Tuning an antibody against a helix-turn-helix domain

The surface this antibody covers is built from helices and their connecting loops, and it mixes hydrophobic side chains, exposed backbone and positively charged arginines. It belongs to a helix-turn-helix domain protein from Tautonia, of which the sequence here may be just one domain. Every structure and binding effect below is computed, not measured.

Target: MNRDVDAYRRVDADCSMPGEAMGSTPIGRVTWRLADIAEALGVSRRALERERSAGRLPKPDLTIGRMPLWRPETIRGWIERGGRP

The binder is an antibody Fv, with a heavy chain (HC) and a light chain (LC).

Starting design: VH: EVQLQESGPSLVKPSQTLSLTCSVTGDSISIRNWSWIRKFPGNKLEYMGYIIKGLGTYYHPSLKSRISITRDTSKNQYYLQLNSVTTEDTATYYCASNNGDVWGAGTTVTVSS VL: DIVLTQSPATLSVTPGDSVSLSCRASQSIDDDLHWYQQKSHESPRLLIKYASTLMSGIPSRFSGSGSGTDFTLSINSVETEDFGMYFCQQSEQLLMTFGGGTKLEIK

A model of the two together, with the target as the first chain:
Amino acid sequence: MNRDVDAYRRVDADCSMPGEAMGSTPIGRVTWRLADIAEALGVSRRALERERSAGRLPKPDLTIGRMPLWRPETIRGWIERGGRP
Amino acid sequence: EVQLQESGPSLVKPSQTLSLTCSVTGDSISIRNWSWIRKFPGNKLEYMGYIIKGLGTYYHPSLKSRISITRDTSKNQYYLQLNSVTTEDTATYYCASNNGDVWGAGTTVTVSS
Amino acid sequence: DIVLTQSPATLSVTPGDSVSLSCRASQSIDDDLHWYQQKSHESPRLLIKYASTLMSGIPSRFSGSGSGTDFTLSINSVETEDFGMYFCQQSEQLLMTFGGGTKLEIK
Repeated sequence: MNRDVDAYRRVDADCSMPGEAMGSTPIGRVTWRLADIAEALGVSRRALERERSAGRLPKPDLTIGRMPLWRPETIRGWIERGGRP
Repeated sequence: EVQLQESGPSLVKPSQTLSLTCSVTGDSISIRNWSWIRKFPGNKLEYMGYIIKGLGTYYHPSLKSRISITRDTSKNQYYLQLNSVTTEDTATYYCASNNGDVWGAGTTVTVSS
Repeated sequence: DIVLTQSPATLSVTPGDSVSLSCRASQSIDDDLHWYQQKSHESPRLLIKYASTLMSGIPSRFSGSGSGTDFTLSINSVETEDFGMYFCQQSEQLLMTFGGGTKLEIK
């Protein structure tokens, strides 16, 4: 059974880094996909999707096609507010 | 193999600041999320807060006015600072990986006059 | 806050008995429920993640089930080393919480 790429669910998985968004380039990714946020938090993507559906995640900063995107600052503020949008 | 070890005082007076260190070996603290968890007398466990790589630190709402969790990547250590302690902060304090697969041995801190 | 209620508080059994420990969440948490064992004078040990995924090195007599609000940890044929405290923990929200624990003790 495939539960998204969340390393929290795998014994030998390490999901502390989002994909290329957390790379070592001088110009980091200015926006994150939901999967990148879940990977950084170390939680399942499905749990984060439920947070979003319940209105507990901040609104996306922009959407490209059907892909919602958040700036890291938006997510940091959410964490500082204790997980309230 | 990743190992965690707590260090700090075992006795702290009320109103003082509790400061603990978690020393991590066998892995870089930069690649994981790290938490402080405490166990009260009576076996109640509480996540106090945790460092989220790239995003900052989450704190338990009841503690956020007096807690600080920080790290020093050059020493591969992370820290707990809990201000204005009372006897209700008496507990065994654990450092752990946030996903729960690695824990320190725990350190018992008593807050007493 | 998501409250996890574990029952019973204490379960007294003879080695060889099979037991089930309950964890009930105050709201749906899908399968974001994890089980820990803590023996006297030891740190917690993760047994099961995501309701039913057994961690490497944990004996197969341990199993987990449930989804939503009702979760069960089962131990088939309890062994003497299994006595101790058992905690459930949820990771559905940023504020992760533990249940109050079940003490598994020898009759």

Numbering runs sequentially along each chain and follows no antibody scheme. Binder residues carry HC or LC, and all others are the target's. Each variant is built on, and compared with, the current lead, which to begin with is the starting design.

Variant 1. With HC I31D and LC L94Q, predicted affinity falls sharply. In the starting design, HC Ile31 has no stable contact with the target, while LC Leu94, in CDR-L3, rests against Leu41 and Trp78. The variant cannot be placed on the target with confidence. A polar glutamine is plausibly a poor partner for those hydrophobic side chains, though the new aspartate may share the blame. Neither substitution is kept.

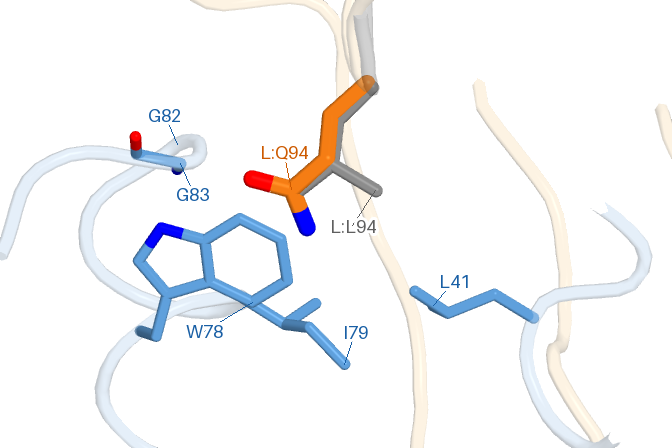
LC L94Q, overlaid on the earlier pose near Leu41 and Trp78, with the old side chain in gray, the new one in orange and target residues in blue. These views use one predicted model apiece and draw its polar contacts as dashes; a bond that most other predictions lack is treated as absent in the text.

Variant 2. Taken together, LC D30S and LC S91G appear to disfavor binding in the prediction. LC Asp30, in CDR-L1, forms salt bridges with Arg46 and Arg50, whereas LC Ser91 only grazes Val43 and Ala47. No reliable pose emerges. Serine cannot offset the charge of the arginines, and glycine may loosen CDR-L3, so either could contribute. The starting design stays.

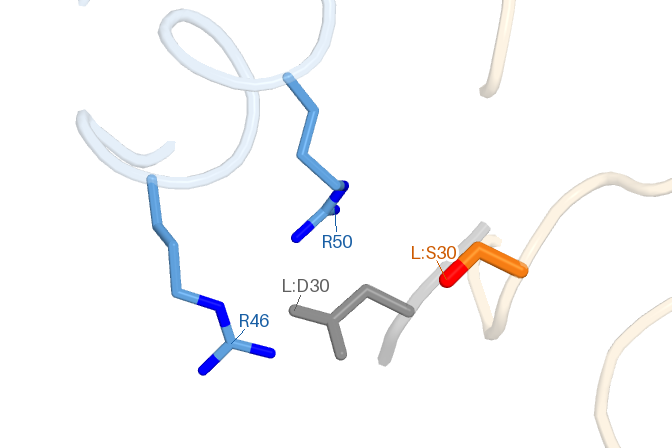
LC D30S, shown with the target's Arg46 and Arg50.

Variant 3. With HC G54E and LC Q93S introduced, the modelled affinity drops. HC Gly54, in CDR-H2, hydrogen-bonds to Arg76 through its own backbone, and LC Gln93 just brushes Glu51 and Arg56. The variant's position on the target is uncertain, and the old contacts offer no clear explanation, since a backbone bond needs no particular side chain. Both substitutions are dropped.

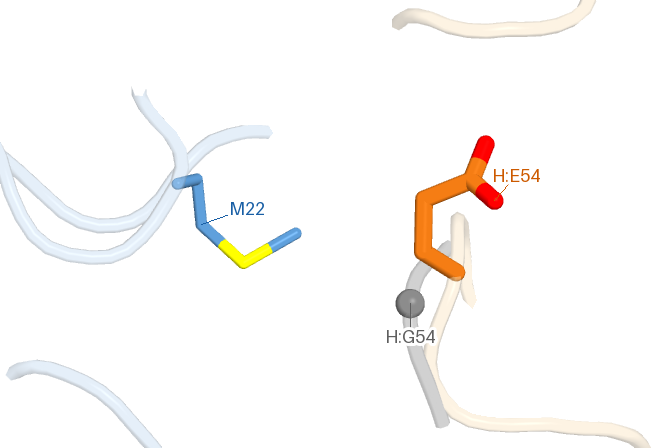
HC G54E, overlaid on the earlier pose, with the target's Met22.

Variant 4. The complex bearing HC N98V and HC N99I is likely much looser than that of the current lead. Both positions lie in the short CDR-H3, where HC Asn98 lightly touches Leu41 and HC Asn99 has no lasting contact. No convincing pose is found. So little contact cannot account for the loss, but adjacent branched, hydrophobic residues might distort the loop. The lead is unchanged.

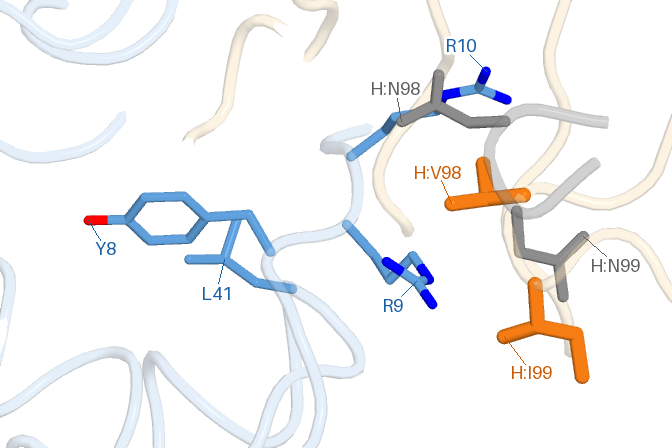
HC N98V and HC N99I, shown with the target's Tyr8, Arg9, Arg10 and Leu41.

Variant 5. Following HC N99Q and LC Y50R, the complex shows improved predicted binding. HC Gln99, like the asparagine before it, makes no stable contact. In CDR-L2, LC Tyr50 only skims Val43 and Ser44, and its replacement puts a positive charge near Arg46, which would ordinarily be repulsive. The binder also shifts on the target. These contacts do not explain the gain, and neither substitution can be credited alone. Both enter the new current lead.

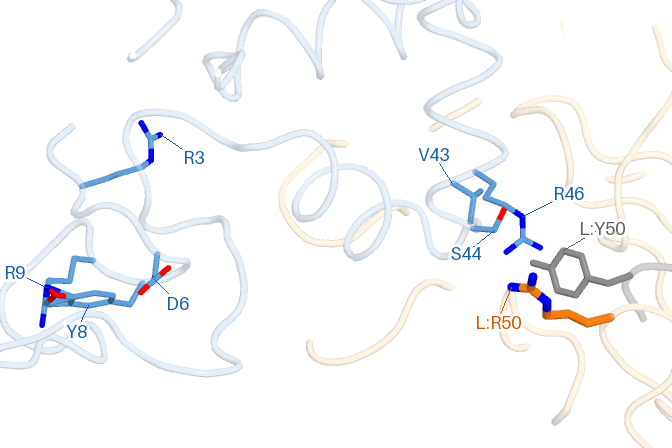
LC Y50R, with target residues including Val43, Ser44 and Arg46.

Variant 6. The variant with HC I52P and LC L94N is predicted to associate far less readily than the current lead. HC Ile52, in CDR-H2, lies against Leu41 and Ile79, and LC Leu94 meets Leu41 and Trp78, so the two chains converge on one hydrophobic patch. The variant has no dependable pose. Proline may bend the loop, while asparagine, like glutamine in variant 1, offers polarity to a nonpolar surface. Neither is kept.

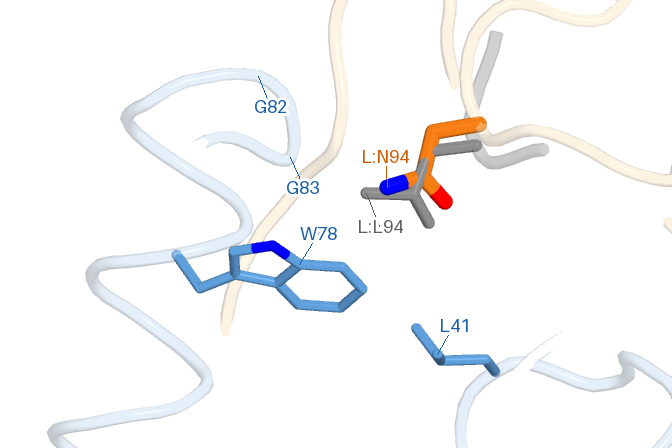
LC L94N, overlaid on the earlier pose beside the target's Leu41 and Trp78.

Variant 7. With LC D30T and LC E92F, computed affinity falls steeply. In the lead, LC Asp30 pairs with Arg46 and Arg50, and LC Glu92, in CDR-L3, pairs with Arg50 while leaning on Ala47. The variant finds no clear placement. Both replacements are neutral, so a reasonable inference is that this basic patch needs negative charge opposite it. The lead stands.

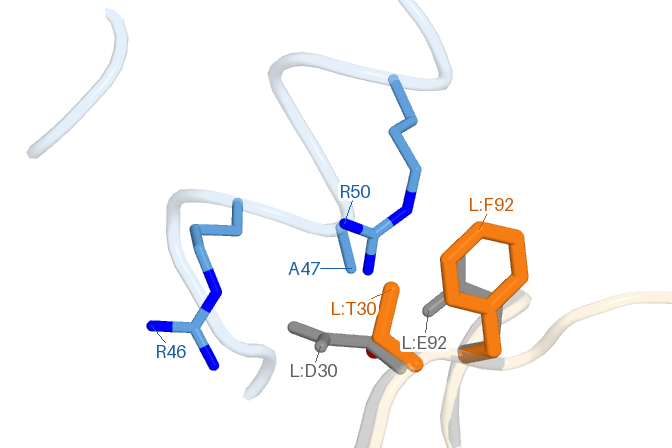
LC D30T and LC E92F, overlaid on the earlier pose with the target's Arg46, Ala47 and Arg50.

Variant 8. As a pair, HC L55I and LC E92R appear to disfavor modelled binding strongly. HC Leu55, in CDR-H2, nestles among Trp32, Ala40, Ile75, Arg76 and Ile79, and LC Glu92 forms its salt bridge with Arg50. The prediction settles on no trustworthy pose. Arginine would turn that attraction into repulsion, and isoleucine, which branches closer to the backbone, may fit the leucine's niche poorly. Both are set aside.

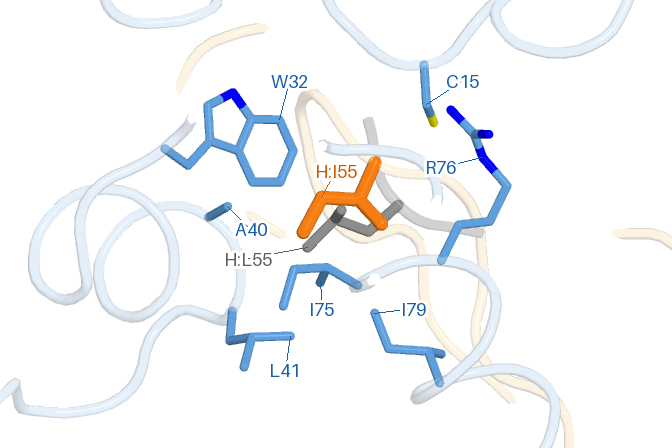
HC L55I, with the target's Trp32, Ala40, Ile75, Arg76 and Ile79.

Variant 9. With HC N33D and LC D31N introduced, the expected affinity is much lower. HC Asn33, in CDR-H1, hydrogen-bonds to the backbone of Ala40, and LC Asp31, in CDR-L1, forms a salt bridge with Arg46. The variant's pose is unresolved. Shapes hardly change here, so chemistry is the likelier cause: aspartate lacks asparagine's hydrogen-bond donor, and asparagine lacks aspartate's charge. The lead carries on.

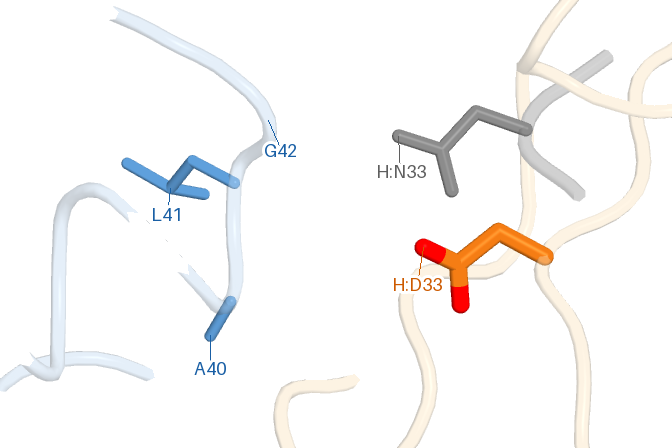
HC N33D, shown with the target's Ala40, Leu41 and Gly42.

Variant 10. The complex bearing HC L55N and LC S91G is likely far looser than the lead's. HC Leu55 occupies the largely nonpolar niche by Trp32, Ile75 and Ile79, while LC Ser91 merely brushes Val43. No credible pose results. Burying an amide there would probably be costly, but the glycine also featured in the weaker variant 2, so the cause remains ambiguous. Neither substitution survives.

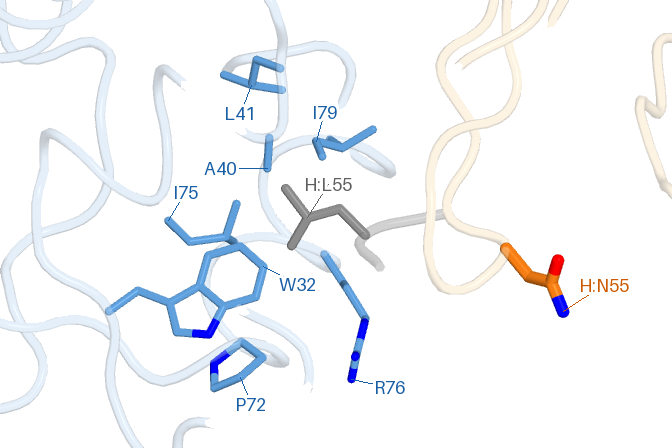
HC L55N, overlaid on the earlier pose among target residues including Trp32, Ile75 and Ile79.

Variant 11. Following HC I52V and HC G54E, predicted binding is essentially unchanged. HC Val52 still reaches Leu41 and Ile79, and HC Glu54 retains the backbone bond to Arg76. Nearby, HC Lys53 gains contact with Ala40, HC Leu55 exchanges packing on Ala40 and Arg76 for a backbone bond to Arg76, and HC Tyr58 loses Ile79. A smaller hydrophobic residue thus seems acceptable at HC 52. The tolerated glutamate casts suspicion on LC Q93S in variant 3, although the background differs. The lead is retained.

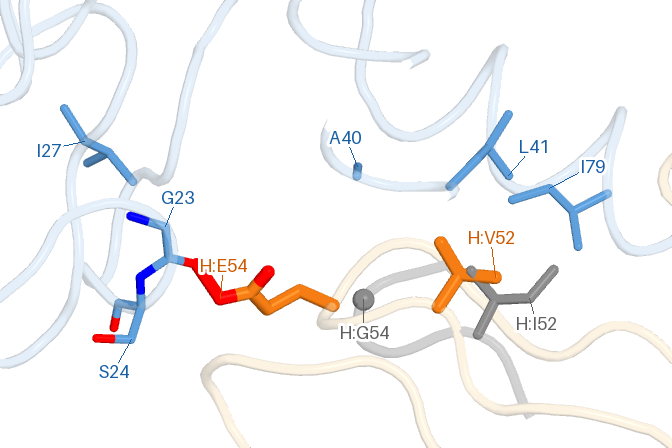
HC I52V and HC G54E, with target residues including Ala40, Leu41 and Ile79.

Variant 12. The variant with HC N33T and HC K53W is predicted to associate about as readily as the current lead. HC Thr33 preserves the bond to the Ala40 backbone, consistent with a need for a donor, which threonine has and aspartate lacks. In CDR-H2, HC Lys53 grazed Ala40, and the tryptophan only grazes Trp32, so its bulk adds little contact. The pose moves: HC Ile52 trades Leu41 for Ala40, and HC Leu55 stops packing against Ala40 and Arg76. Neither substitution is adopted.

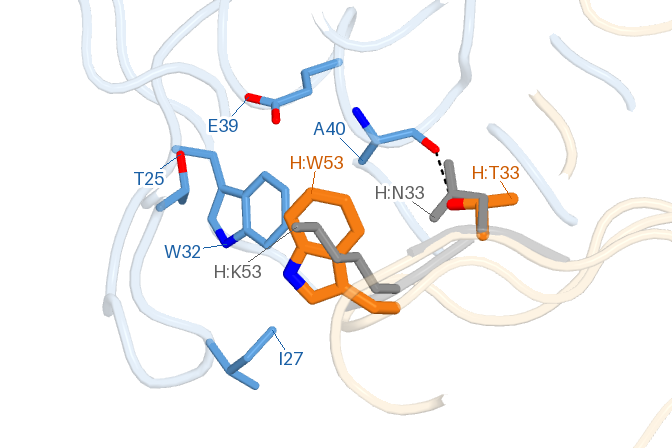
HC N33T and HC K53W, with the old binder overlaid on the new pose near the target's Trp32, Glu39 and Ala40.

Variant 13. With HC I29S and LC R50Y, predicted affinity rises sharply. HC 29, in CDR-H1, has no stable target contact before or after. The restored LC Tyr50 rests on Met1 and Ser44, and the like charge near Arg46 is gone. As the binder resettles, HC Arg32 forms a salt bridge with Glu39, and both it and HC Ile52 meet Ala40. HC Leu55 gives up packing on Ala40 and Arg76, and LC Glu92 leaves Ala47. Relieved repulsion may help, and the serine may reshape its loop, but their shares cannot be separated. This becomes the current lead.

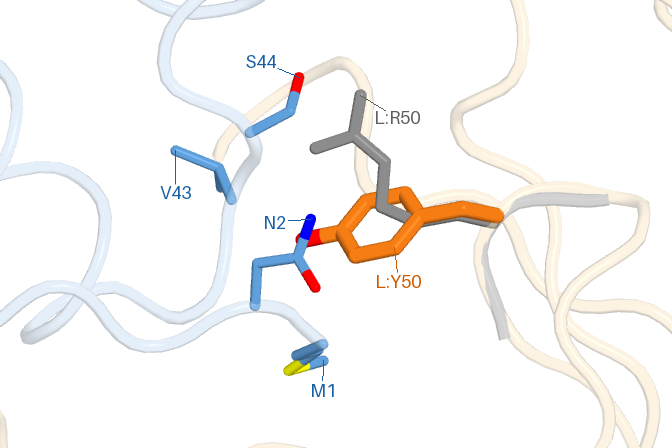
LC R50Y, with the old binder overlaid on the new pose near the target's Met1, Val43 and Ser44.

Variant 14. Together, HC G56W and LC S91A appear strongly unfavorable for computed binding. HC Gly56, in CDR-H2, only just reaches Arg76, and LC Ser91 skims Gly42, Val43 and Ala47. The variant cannot be positioned reliably. Tryptophan may crowd the target or strain a turn that suits glycine, though every variant that replaces LC Ser91 has also fared worse. The lead holds.

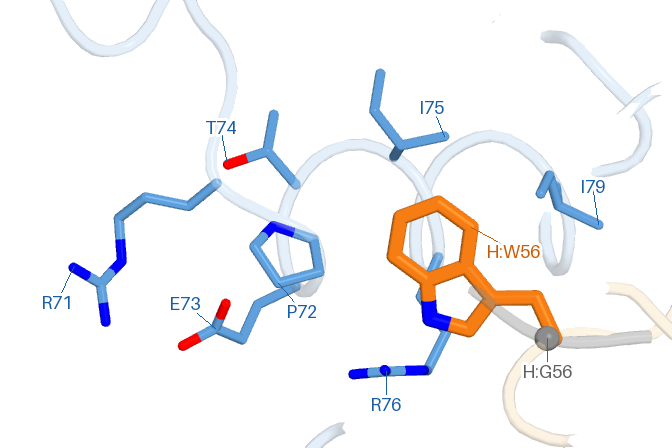
HC G56W, overlaid on the earlier pose near target residues including Pro72, Ile75 and Arg76.

Variant 15. With HC Y58F and HC N98Q introduced, the modelled affinity falls a long way. HC Tyr58, in CDR-H2, lies against Ile79 and Gly82, but phenylalanine keeps only Gly82. HC Asn98 barely reached Met1, whereas glutamine hydrogen-bonds to the Leu41 backbone, and HC Gln99 moves its own bond from there to the Gly42 backbone. In the shifted pose, HC Ile52 loses Ala40 and HC Leu55 loses its backbone bond to Arg76. The new bonds apparently fail to repay this disruption, and neither substitution is kept.

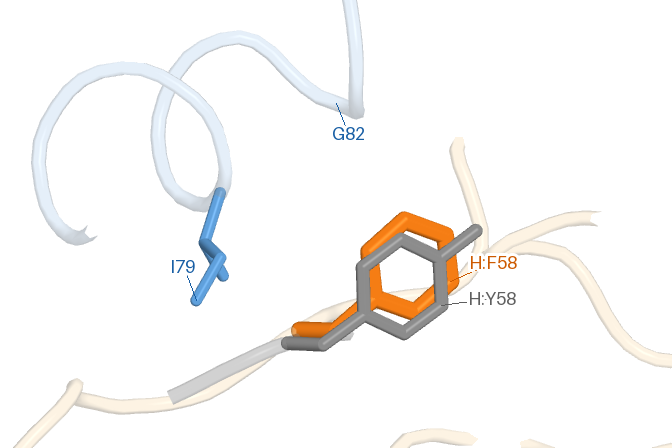
HC Y58F, shown with the target's Ile79 and Gly82.

The best design overall is variant 13, which has a confidently modelled interface and is predicted to bind far better than the start. Because LC 50 returns to tyrosine, it differs from the start only by HC I29S and HC N99Q.

Final design: VH: EVQLQESGPSLVKPSQTLSLTCSVTGDSSSIRNWSWIRKFPGNKLEYMGYIIKGLGTYYHPSLKSRISITRDTSKNQYYLQLNSVTTEDTATYYCASNQGDVWGAGTTVTVSS VL: DIVLTQSPATLSVTPGDSVSLSCRASQSIDDDLHWYQQKSHESPRLLIKYASTLMSGIPSRFSGSGSGTDFTLSINSVETEDFGMYFCQQSEQLLMTFGGGTKLEIK

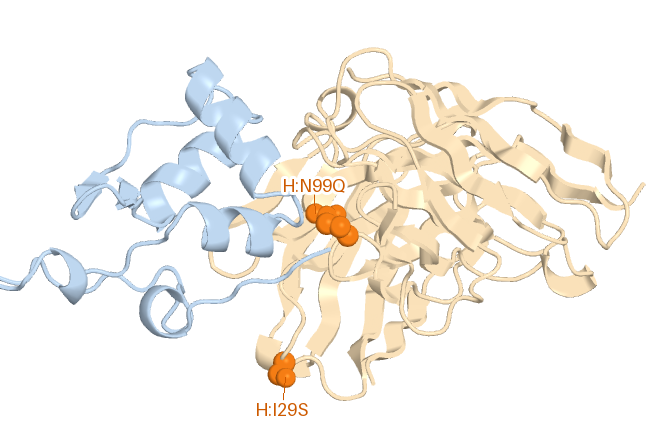
The whole final complex, with the target in pale blue, the binder in pale orange and the side chains that differ from the start as orange spheres.

What does this target want? Every variant changes two residues, so each preference is an inference. The predictions favor hydrophobic cover for Trp32, Leu41, Ile75, Trp78 and Ile79, supplied by isoleucine or valine at HC 52, leucine at HC 55 and LC 94, and tyrosine at HC 58. They favor acids at LC 30, 31, 32 and 92, around Arg46 and Arg50, and arginine at HC 32 opposite Glu39. The exposed target backbone suits neutral hydrogen-bonding partners: asparagine or threonine at HC 33 for Ala40, and glutamine at HC 99 for Leu41. The best model also has serine at HC 29 and tyrosine at LC 50, with the CDR-H2 backbone bonded to Arg76.

The predictions argue against polar residues on the hydrophobic patch, neutralizing or reversing the LC acids, proline at HC 52, bulk at HC 56 and branched hydrophobic residues in CDR-H3. They also favor leaving the lightly touching LC Ser91 and HC Asn98 as they are.